The starting design is an 87-residue minibinder that sets three helices against an S1 motif domain-containing protein from the firefly Photinus pyralis, meeting it largely along its loops.

Target sequence: MDFNRILNKINAAGIGKERKLLKVHEMEVGKVYEIEKFKSIFNAYGRGIVCELTDHVAFFLPQRMAREINDETITQFNKLKMGVVLKQDIIDEGLPQIQLVPIETND

Starting binder sequence: SEEEKVRRYLRDYYKLLKRFKEKGDYELMEDAAFGAAQVMAGTAFQEDFQAIQQYVEQQQQNPQLTPDQALKKNVEYLIEILERKLQ

Modelled complex:
């Protein structure tokens, strides 16, 4: 059994067991969802990126975004306070517009 | 309603999947397939989500398929389910 296949099964099950999945259709357009941590995962679709949000919620980035974010970029993002926002819902056969945004960190 | 919004999303993903498959755009096929599956999870389509996940895992474990061949099979299976469920 391939080690990567074992990890893919564990990662898929882990997300379903511990955190509720936020889906794009449940997001409020324009609302910034704070990201506590970015993680890369391996699933049946290959490498994906999960955003662990507040309140034990997880959000999977669209694969088109995940392809542009390597592990070095994840390391840098985890040093910053970041959010994810739905800019435009799926409409007229267009993919949903998702953005990552910085969050001001003044304490 | 929540179910009507889920069905609207899946109809739009279905159209995208067919278009991207016809164009042979594997990157957009993968994006749309992943997106559609995520919408199905935890909704009235949960059983269909589980069937898709199992099918995708079977194709990933098949050593005779390239990644693109597996993706095409996965997309074809997803389209077939959506055609049946969204009618």
């Amino acid at each position: 059994m391939d080690f990567n296949r074992i990890l893919n099964k564990i990662n898929a099950a882990g997300i379903g067991k511990e955190r509720k999945l936020l889906k794009v259709h449940e997001m409020e357009v324009g609302k910034v969802y704070e990201i506590e941590k970015f993680k890369s995962i391996f699933n049946a679709y290959g490498r994906g990126i999960v955003c662990e949000l507040t309140d034990h919620v997880a959000f999977f980035l669209p694969q088109r975004m995940a392809r542009e974010i390597n592990d070095e970029t994840i390391t840098q993002f985890n040093k910053l306070k970041m959010g994810v926002v739905l800019k435009q819902d799926i409409i007229d056969e267009g993919l949903p517009q998702i953005q990552l945004v910085p969050i001001e960190t003044n304490d | 309603s929540e179910e009507e919004k889920v069905r609207r999303y899946l109809r739009d993903y279905y159209k995208l999947l067919k278009r991207f498959k016809e164009k042979g755009d594997y990157e957009l096929m993968e994006d749309a397939a992943f997106g559609a599956a995520q919408v199905m999870a935890g909704t009235a389509f949960q059983e269909d989500f589980q069937a898709i996940q199992q099918y995708v895992e079977q194709q990933q474990q098949n050593p005779q398929l390239t990644p693109d061949q597996a993706l095409k099979k996965n997309v074809e299976y997803l389209i077939e389910i959506l055609e049946r469920k969204l009618q």

On the binder's first helix, Tyr9 lies against target His25, and joins Asp12, Tyr13 and Leu16 around target Ile90. On the second, Glu30 and Asp31 form salt bridges with target Arg67 and Arg64 respectively, while Phe34 rests on target Tyr45 and Phe60. The third helix offers a hydrogen bond from Gln53 to target Tyr45.

Every verdict on binding here comes from scoring predicted structures, so neither structures nor outcomes are measured. Each round makes its substitutions in the best binder so far, called the parent.

## Round 1: Position 47

What does Glu47Gln do in the binder's third helix?

Predicted affinity stays about the same. Neither side chain makes steady contact with the target, so the lost charge has no evident partner there. The starting design remains the parent.

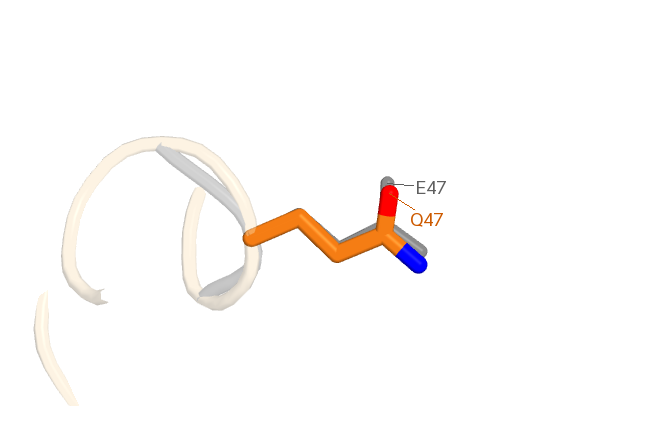
Glu47Gln is shown with the old binder laid onto the new pose, the old side chain gray and the new one orange; target residues, blue in other close-ups, are too distant to draw. The close-ups each come from a single predicted structure, whose polar contacts are dashed; the text goes by what most predictions agree on, which may be fewer bonds.

## Round 2: Position 16

How does the binder fare with Leu16Glu in its first helix?

It is about as good a predicted binder as the parent, which stays. Leucine touches target Ile90, Gly94 and Leu95, whereas glutamate keeps only Gly94, and binder Tyr13 picks up target Pro96. Either leucine's contacts contribute little or the new one offsets their loss.

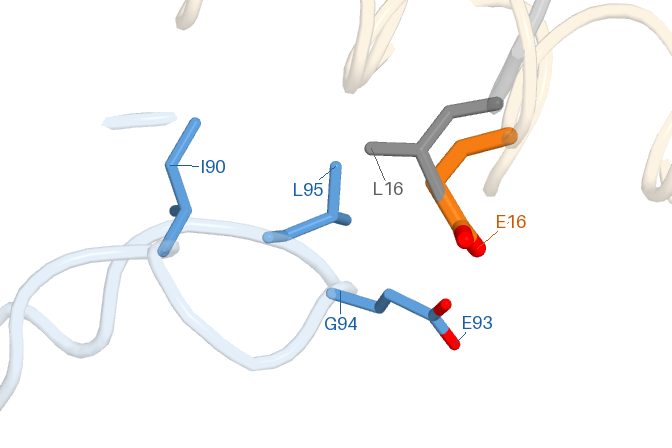
Leu16Glu is shown beside target Ile90, Glu93, Gly94 and Leu95.

## Round 3: Position 35

What comes of Gly35Met in the second helix?

Predicted affinity rises, and the variant becomes the parent. Glycine has no steady target contact, but methionine reaches target Pro62 and Pro96, probably filling vacant space beside their nonpolar rings. Elsewhere, binder Tyr13, Gln38 and Val39 gain contacts, while binder Glu2 and Lys5 lose hydrogen bonds to target His25.

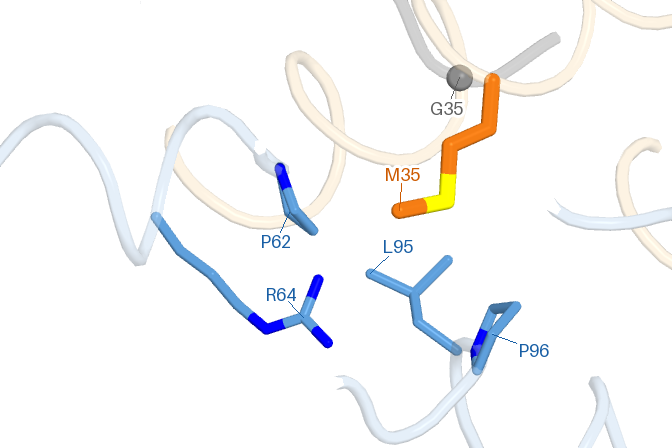
Gly35Met is shown with target Pro62, Arg64, Leu95 and Pro96.

## Round 4: A charge at 35

What happens when Met35Glu puts an acid at that site?

Predicted affinity hardly moves, so the parent keeps methionine. Glutamate gives up the proline contacts for a salt bridge with target Arg64. The pose shifts, and binder Glu30 loses its bridge to target Arg67. The gains and losses appear to balance.

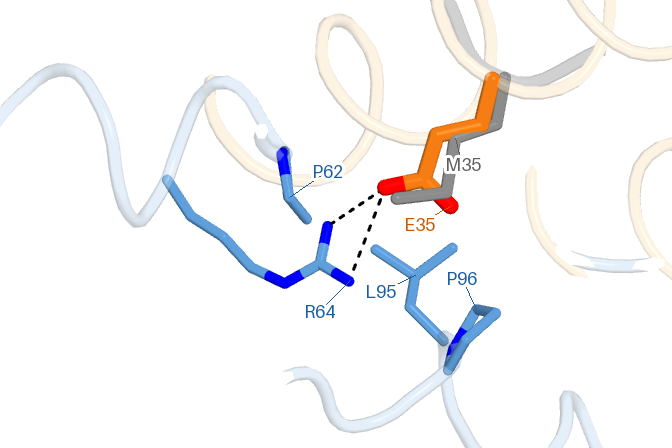
Met35Glu is shown with target Pro62, Arg64, Leu95 and Pro96.

## Round 5: Positions 35 and 60

What do Met35Phe and Gln60Arg do together?

They make a far better predicted binder, and both are carried forward. Phenylalanine retains target Pro62 and Pro96 and adds target Val24, a nonpolar setting that suits a broad ring. On the binder's third helix, Gln60 only grazes target Ala44, whereas arginine lies along target Phe42, Tyr45 and Gly46 and hydrogen-bonds to the Ala44 backbone.

The pose also shifts, bringing binder Leu28 onto target Leu95 and binder Phe34 onto target Leu61 and Pro62. Both substitutions plausibly help, but their shares cannot be separated.

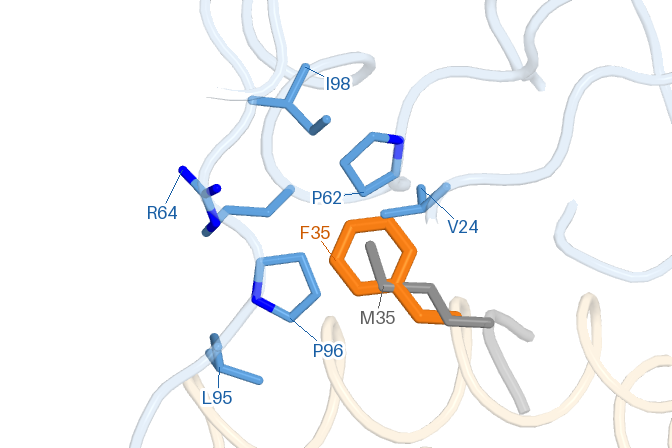
Met35Phe is shown among target Val24, Pro62, Arg64, Leu95, Pro96 and Ile98.

## Round 6: Position 30

How does Glu30Ser, in the second helix, affect the design?

Predicted affinity falls sharply, and the parent stands. Glutamate forms a salt bridge with target Arg67, while the short, neutral serine finds no steady partner. Binder Leu28 also leaves target Leu95, and binder Phe34 and Arg60 leave target Tyr45, suggesting that the bridge helps seat the wider interface.

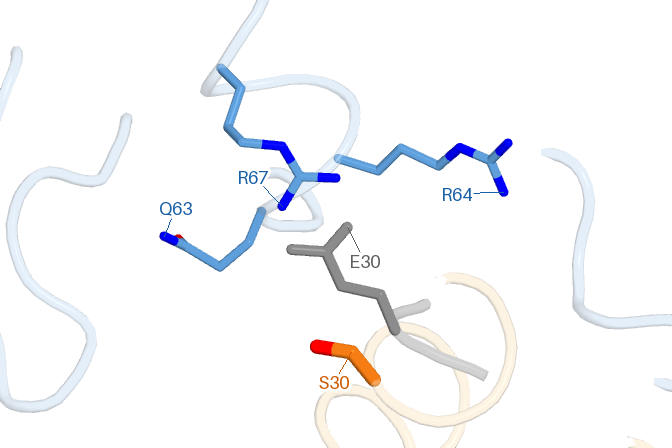
Glu30Ser is shown near target Gln63, Arg64 and Arg67.

## Round 7: Positions 9 and 60

What follows from pairing Tyr9Trp with Arg60Gln?

The result is a poorer predicted binder, and neither substitution is kept. In the first helix, tryptophan holds on to target His25 but lacks tyrosine's contact with target Ile90. Glutamine merely brushes the target loop from Ala44 to Gly46, without arginine's backbone hydrogen bond. Either loss could account for the decline.

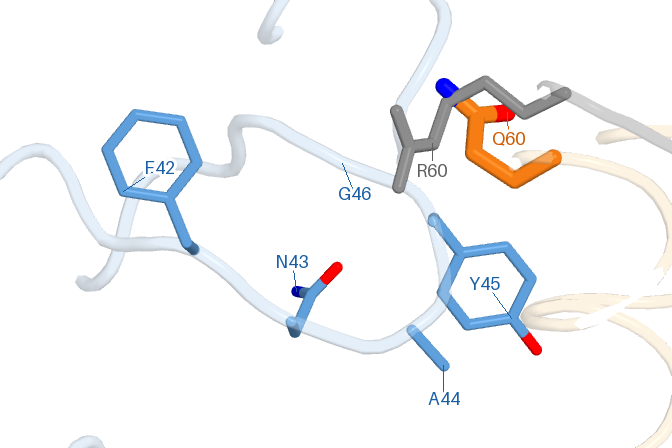
Arg60Gln is shown against target Phe42, Asn43, Ala44, Tyr45 and Gly46.

## Round 8: Positions 30 and 60

Where do Glu30Asp and Arg60Ala take predicted affinity?

It falls, so the parent is retained. Aspartate preserves the salt bridge with target Arg67 and also touches target Gln63. Alanine reaches only target Ala44, giving up arginine's hydrogen bond and its contacts with target Phe42, Tyr45 and Gly46. That makes the missing arginine the likelier cause, although the shorter acid is not tested alone.

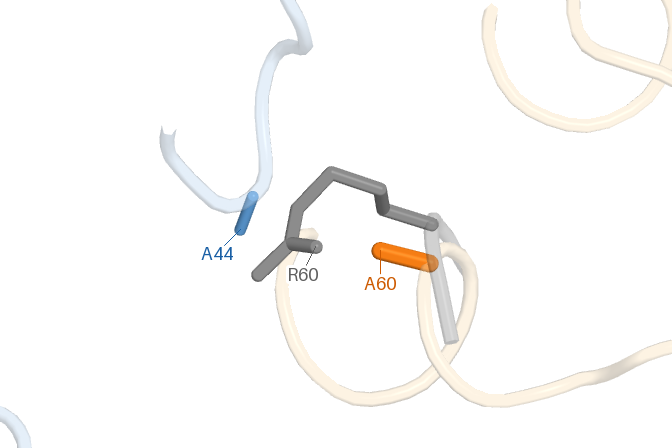
Arg60Ala is shown beside target Ala44, with the old binder laid onto the new pose.

## Round 9: Positions 9 and 31

What is the effect of Tyr9Thr together with Asp31Ser?

This variant is a far poorer predicted binder and is set aside. In the parent, Tyr9 rests on target His25 and Ile90, and Asp31 touches target Leu95 and forms a salt bridge with target Arg64. The variant cannot be placed reliably on the target, so its contacts are unknown. Removing the ring, the charge or both may be responsible.

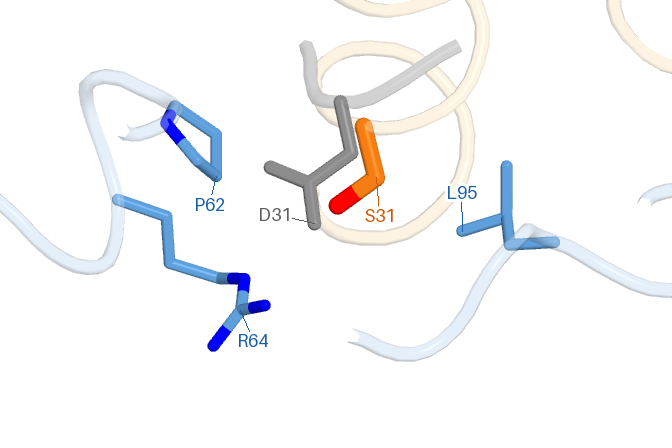
Asp31Ser is shown near target Pro62, Arg64 and Leu95, with the variant laid onto the parent's pose.

## Round 10: Positions 56 and 60

How do Val56Gln and Arg60Gln play out in the third helix?

Predicted affinity falls steeply, and both are dropped. Binder Gln56 still touches target Tyr45, as valine does, but binder Gln60 only skims the loop that arginine grips, and binder Glu57 loses target Ala44. A polar side chain at 56 may also suit the tyrosine ring less well, though the pair leaves that unsettled.

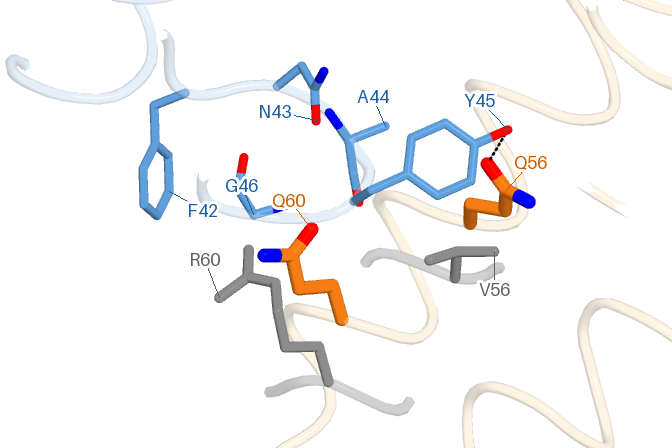
Val56Gln and Arg60Gln are shown with the target stretch from Phe42 to Gly46.

## Round 11: An amide at 30

What does Glu30Gln do by removing the charge at nearly constant size?

It gives a poorer predicted binder, so glutamate stays. The salt bridge to target Arg67 becomes a hydrogen bond, and glutamine also touches target Gln63. Binder Glu27 takes up a bridge to that arginine, apparently without making up the difference. Set beside the larger loss with serine, this suggests that both reach and charge matter at 30.

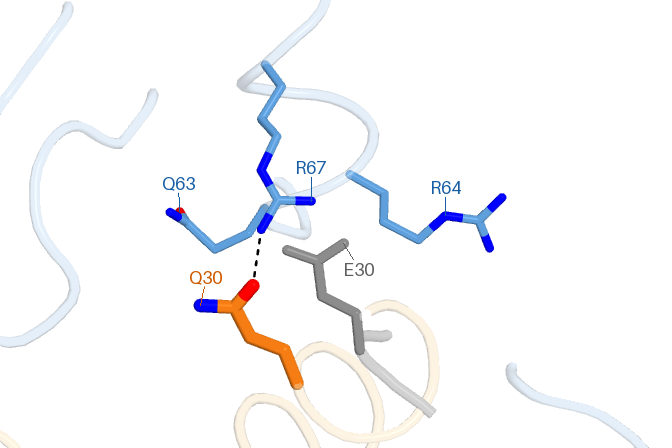
Glu30Gln is shown near target Gln63, Arg64 and Arg67.

## Round 12: Position 34

What does the added hydroxyl of Phe34Tyr do in the second helix?

Predicted affinity is essentially unchanged, and the parent keeps phenylalanine. Either ring contacts target Tyr45, Leu61 and Pro62. Tyrosine adds a hydrogen bond to the backbone of target Leu61 but loses target Phe60, which looks like an even trade.

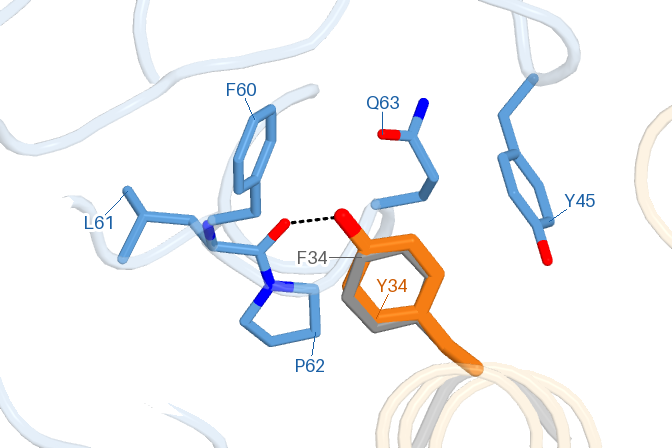
Phe34Tyr is shown among target Tyr45, Phe60, Leu61, Pro62 and Gln63.

## Round 13: A ring at 16

How does Leu16Tyr compare with the parent?

The two are comparable predicted binders, and leucine is retained. Tyrosine keeps target Ile90, exchanges target Gly94 for Glu93, and hydrogen-bonds to the target backbone from Ile91 to Glu93. These bonds may do little more than replace ones the loop makes with water.

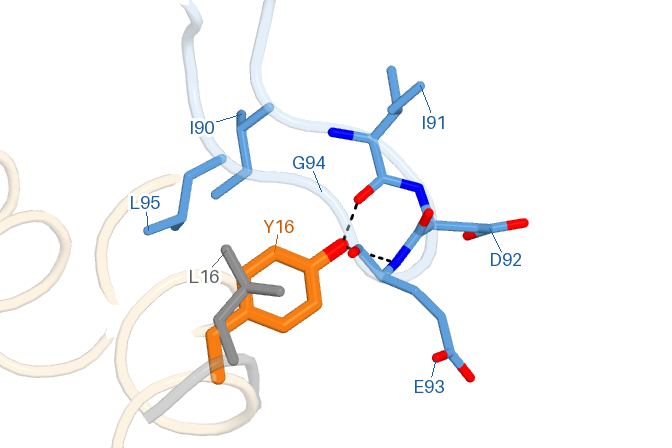
Leu16Tyr is shown along the target loop from Ile90 to Leu95.

## Round 14: Position 12

What happens with Asp12Leu in the first helix?

The variant is a better predicted binder and becomes the parent. Aspartate touches only target Ile90, while leucine also reaches target Asp92. A nonpolar side chain probably suits the isoleucine better, and it removes a negative charge near an acidic stretch of the target. Binder Tyr13 and Ala32 also gain target Leu95, and binder Arg19 hydrogen-bonds to the backbone of target Asp92.

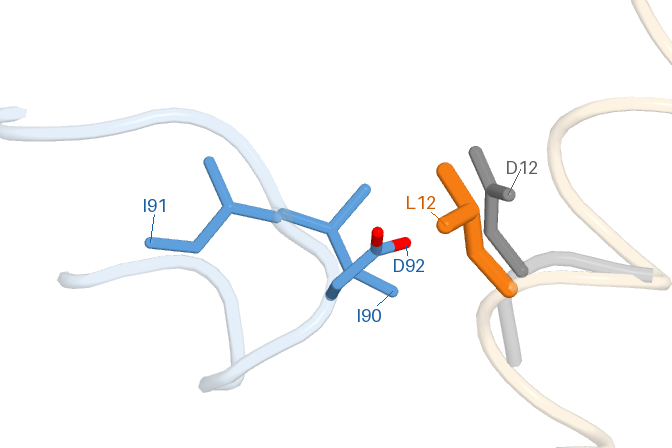
Asp12Leu is shown beside target Ile90, Ile91 and Asp92.

## Round 15: Position 42

What does Gly42Ala do in the loop after the binder's second helix?

Predicted affinity falls a long way, and glycine stays. Alanine makes fuller contact with target Lys23, which glycine only grazes, so the local contact does not explain the result. Farther off, binder Leu28 and Ala32 lose target Leu95, and binder Phe34 loses target Tyr45. The loop may need glycine's small size or backbone freedom to seat the second helix.

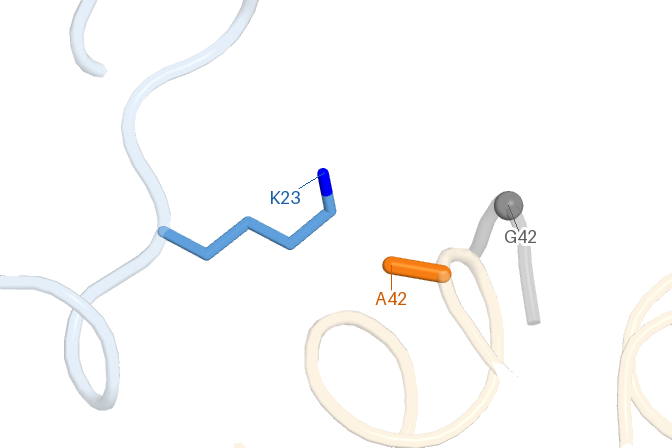
Gly42Ala is shown next to target Lys23.

## Round 16: Position 19

How does the design respond to Arg19Lys in the first helix?

Predicted affinity holds about level, and the parent is unchanged. Arginine's hydrogen bond to the backbone of target Asp92 gives way to a glancing contact with target Glu93. That bond therefore seems to contribute little.

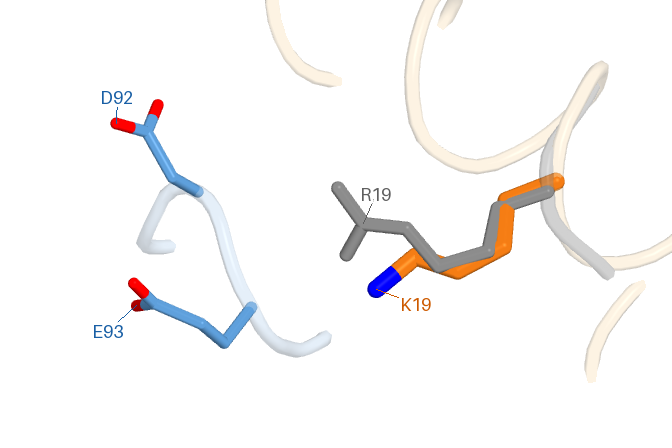
Arg19Lys is shown near target Asp92 and Glu93.

## The resulting design

The best design overall comes from round 14 and differs from the start by Asp12Leu, Gly35Phe and Gln60Arg. It is a far better predicted binder than the starting design, and its interface is modelled with confidence.

Final binder sequence: SEEEKVRRYLRLYYKLLKRFKEKGDYELMEDAAFFAAQVMAGTAFQEDFQAIQQYVEQQRQNPQLTPDQALKKNVEYLIEILERKLQ

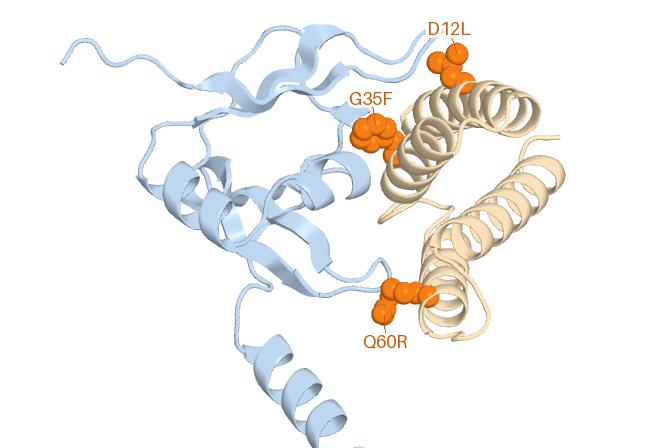
The whole final complex is shown with the target pale blue, the binder pale orange and the side chains that differ from the start as orange spheres.

## What does this target want from a binder?

The predictions favor a second helix that combines acids with aromatic rings. Binder Glu30 pairs with target Arg67, and binder Asp31, never changed alone, pairs with target Arg64. Phenylalanine or tyrosine serves at binder position 34, while 35 favors a substantial side chain over glycine, with phenylalanine against target Val24, Pro62 and Pro96 in the best design.

On either side, they favor binder Leu12 against target Ile90 and binder Arg60 along the target loop around Tyr45. Every variant that gives up this arginine fares worse, though each carries another substitution. Binder Tyr9 and Val56 are worth keeping on similarly shared evidence, whereas positions 16, 19 and 47 tolerate the changes tried.

The predictions argue against neutralizing binder Glu30, shortening binder Arg60 or adding even a methyl group at binder Gly42. Extra hydrogen bonds to the target backbone, as tyrosine makes at binder position 16 or 34, do not by themselves ensure higher predicted affinity.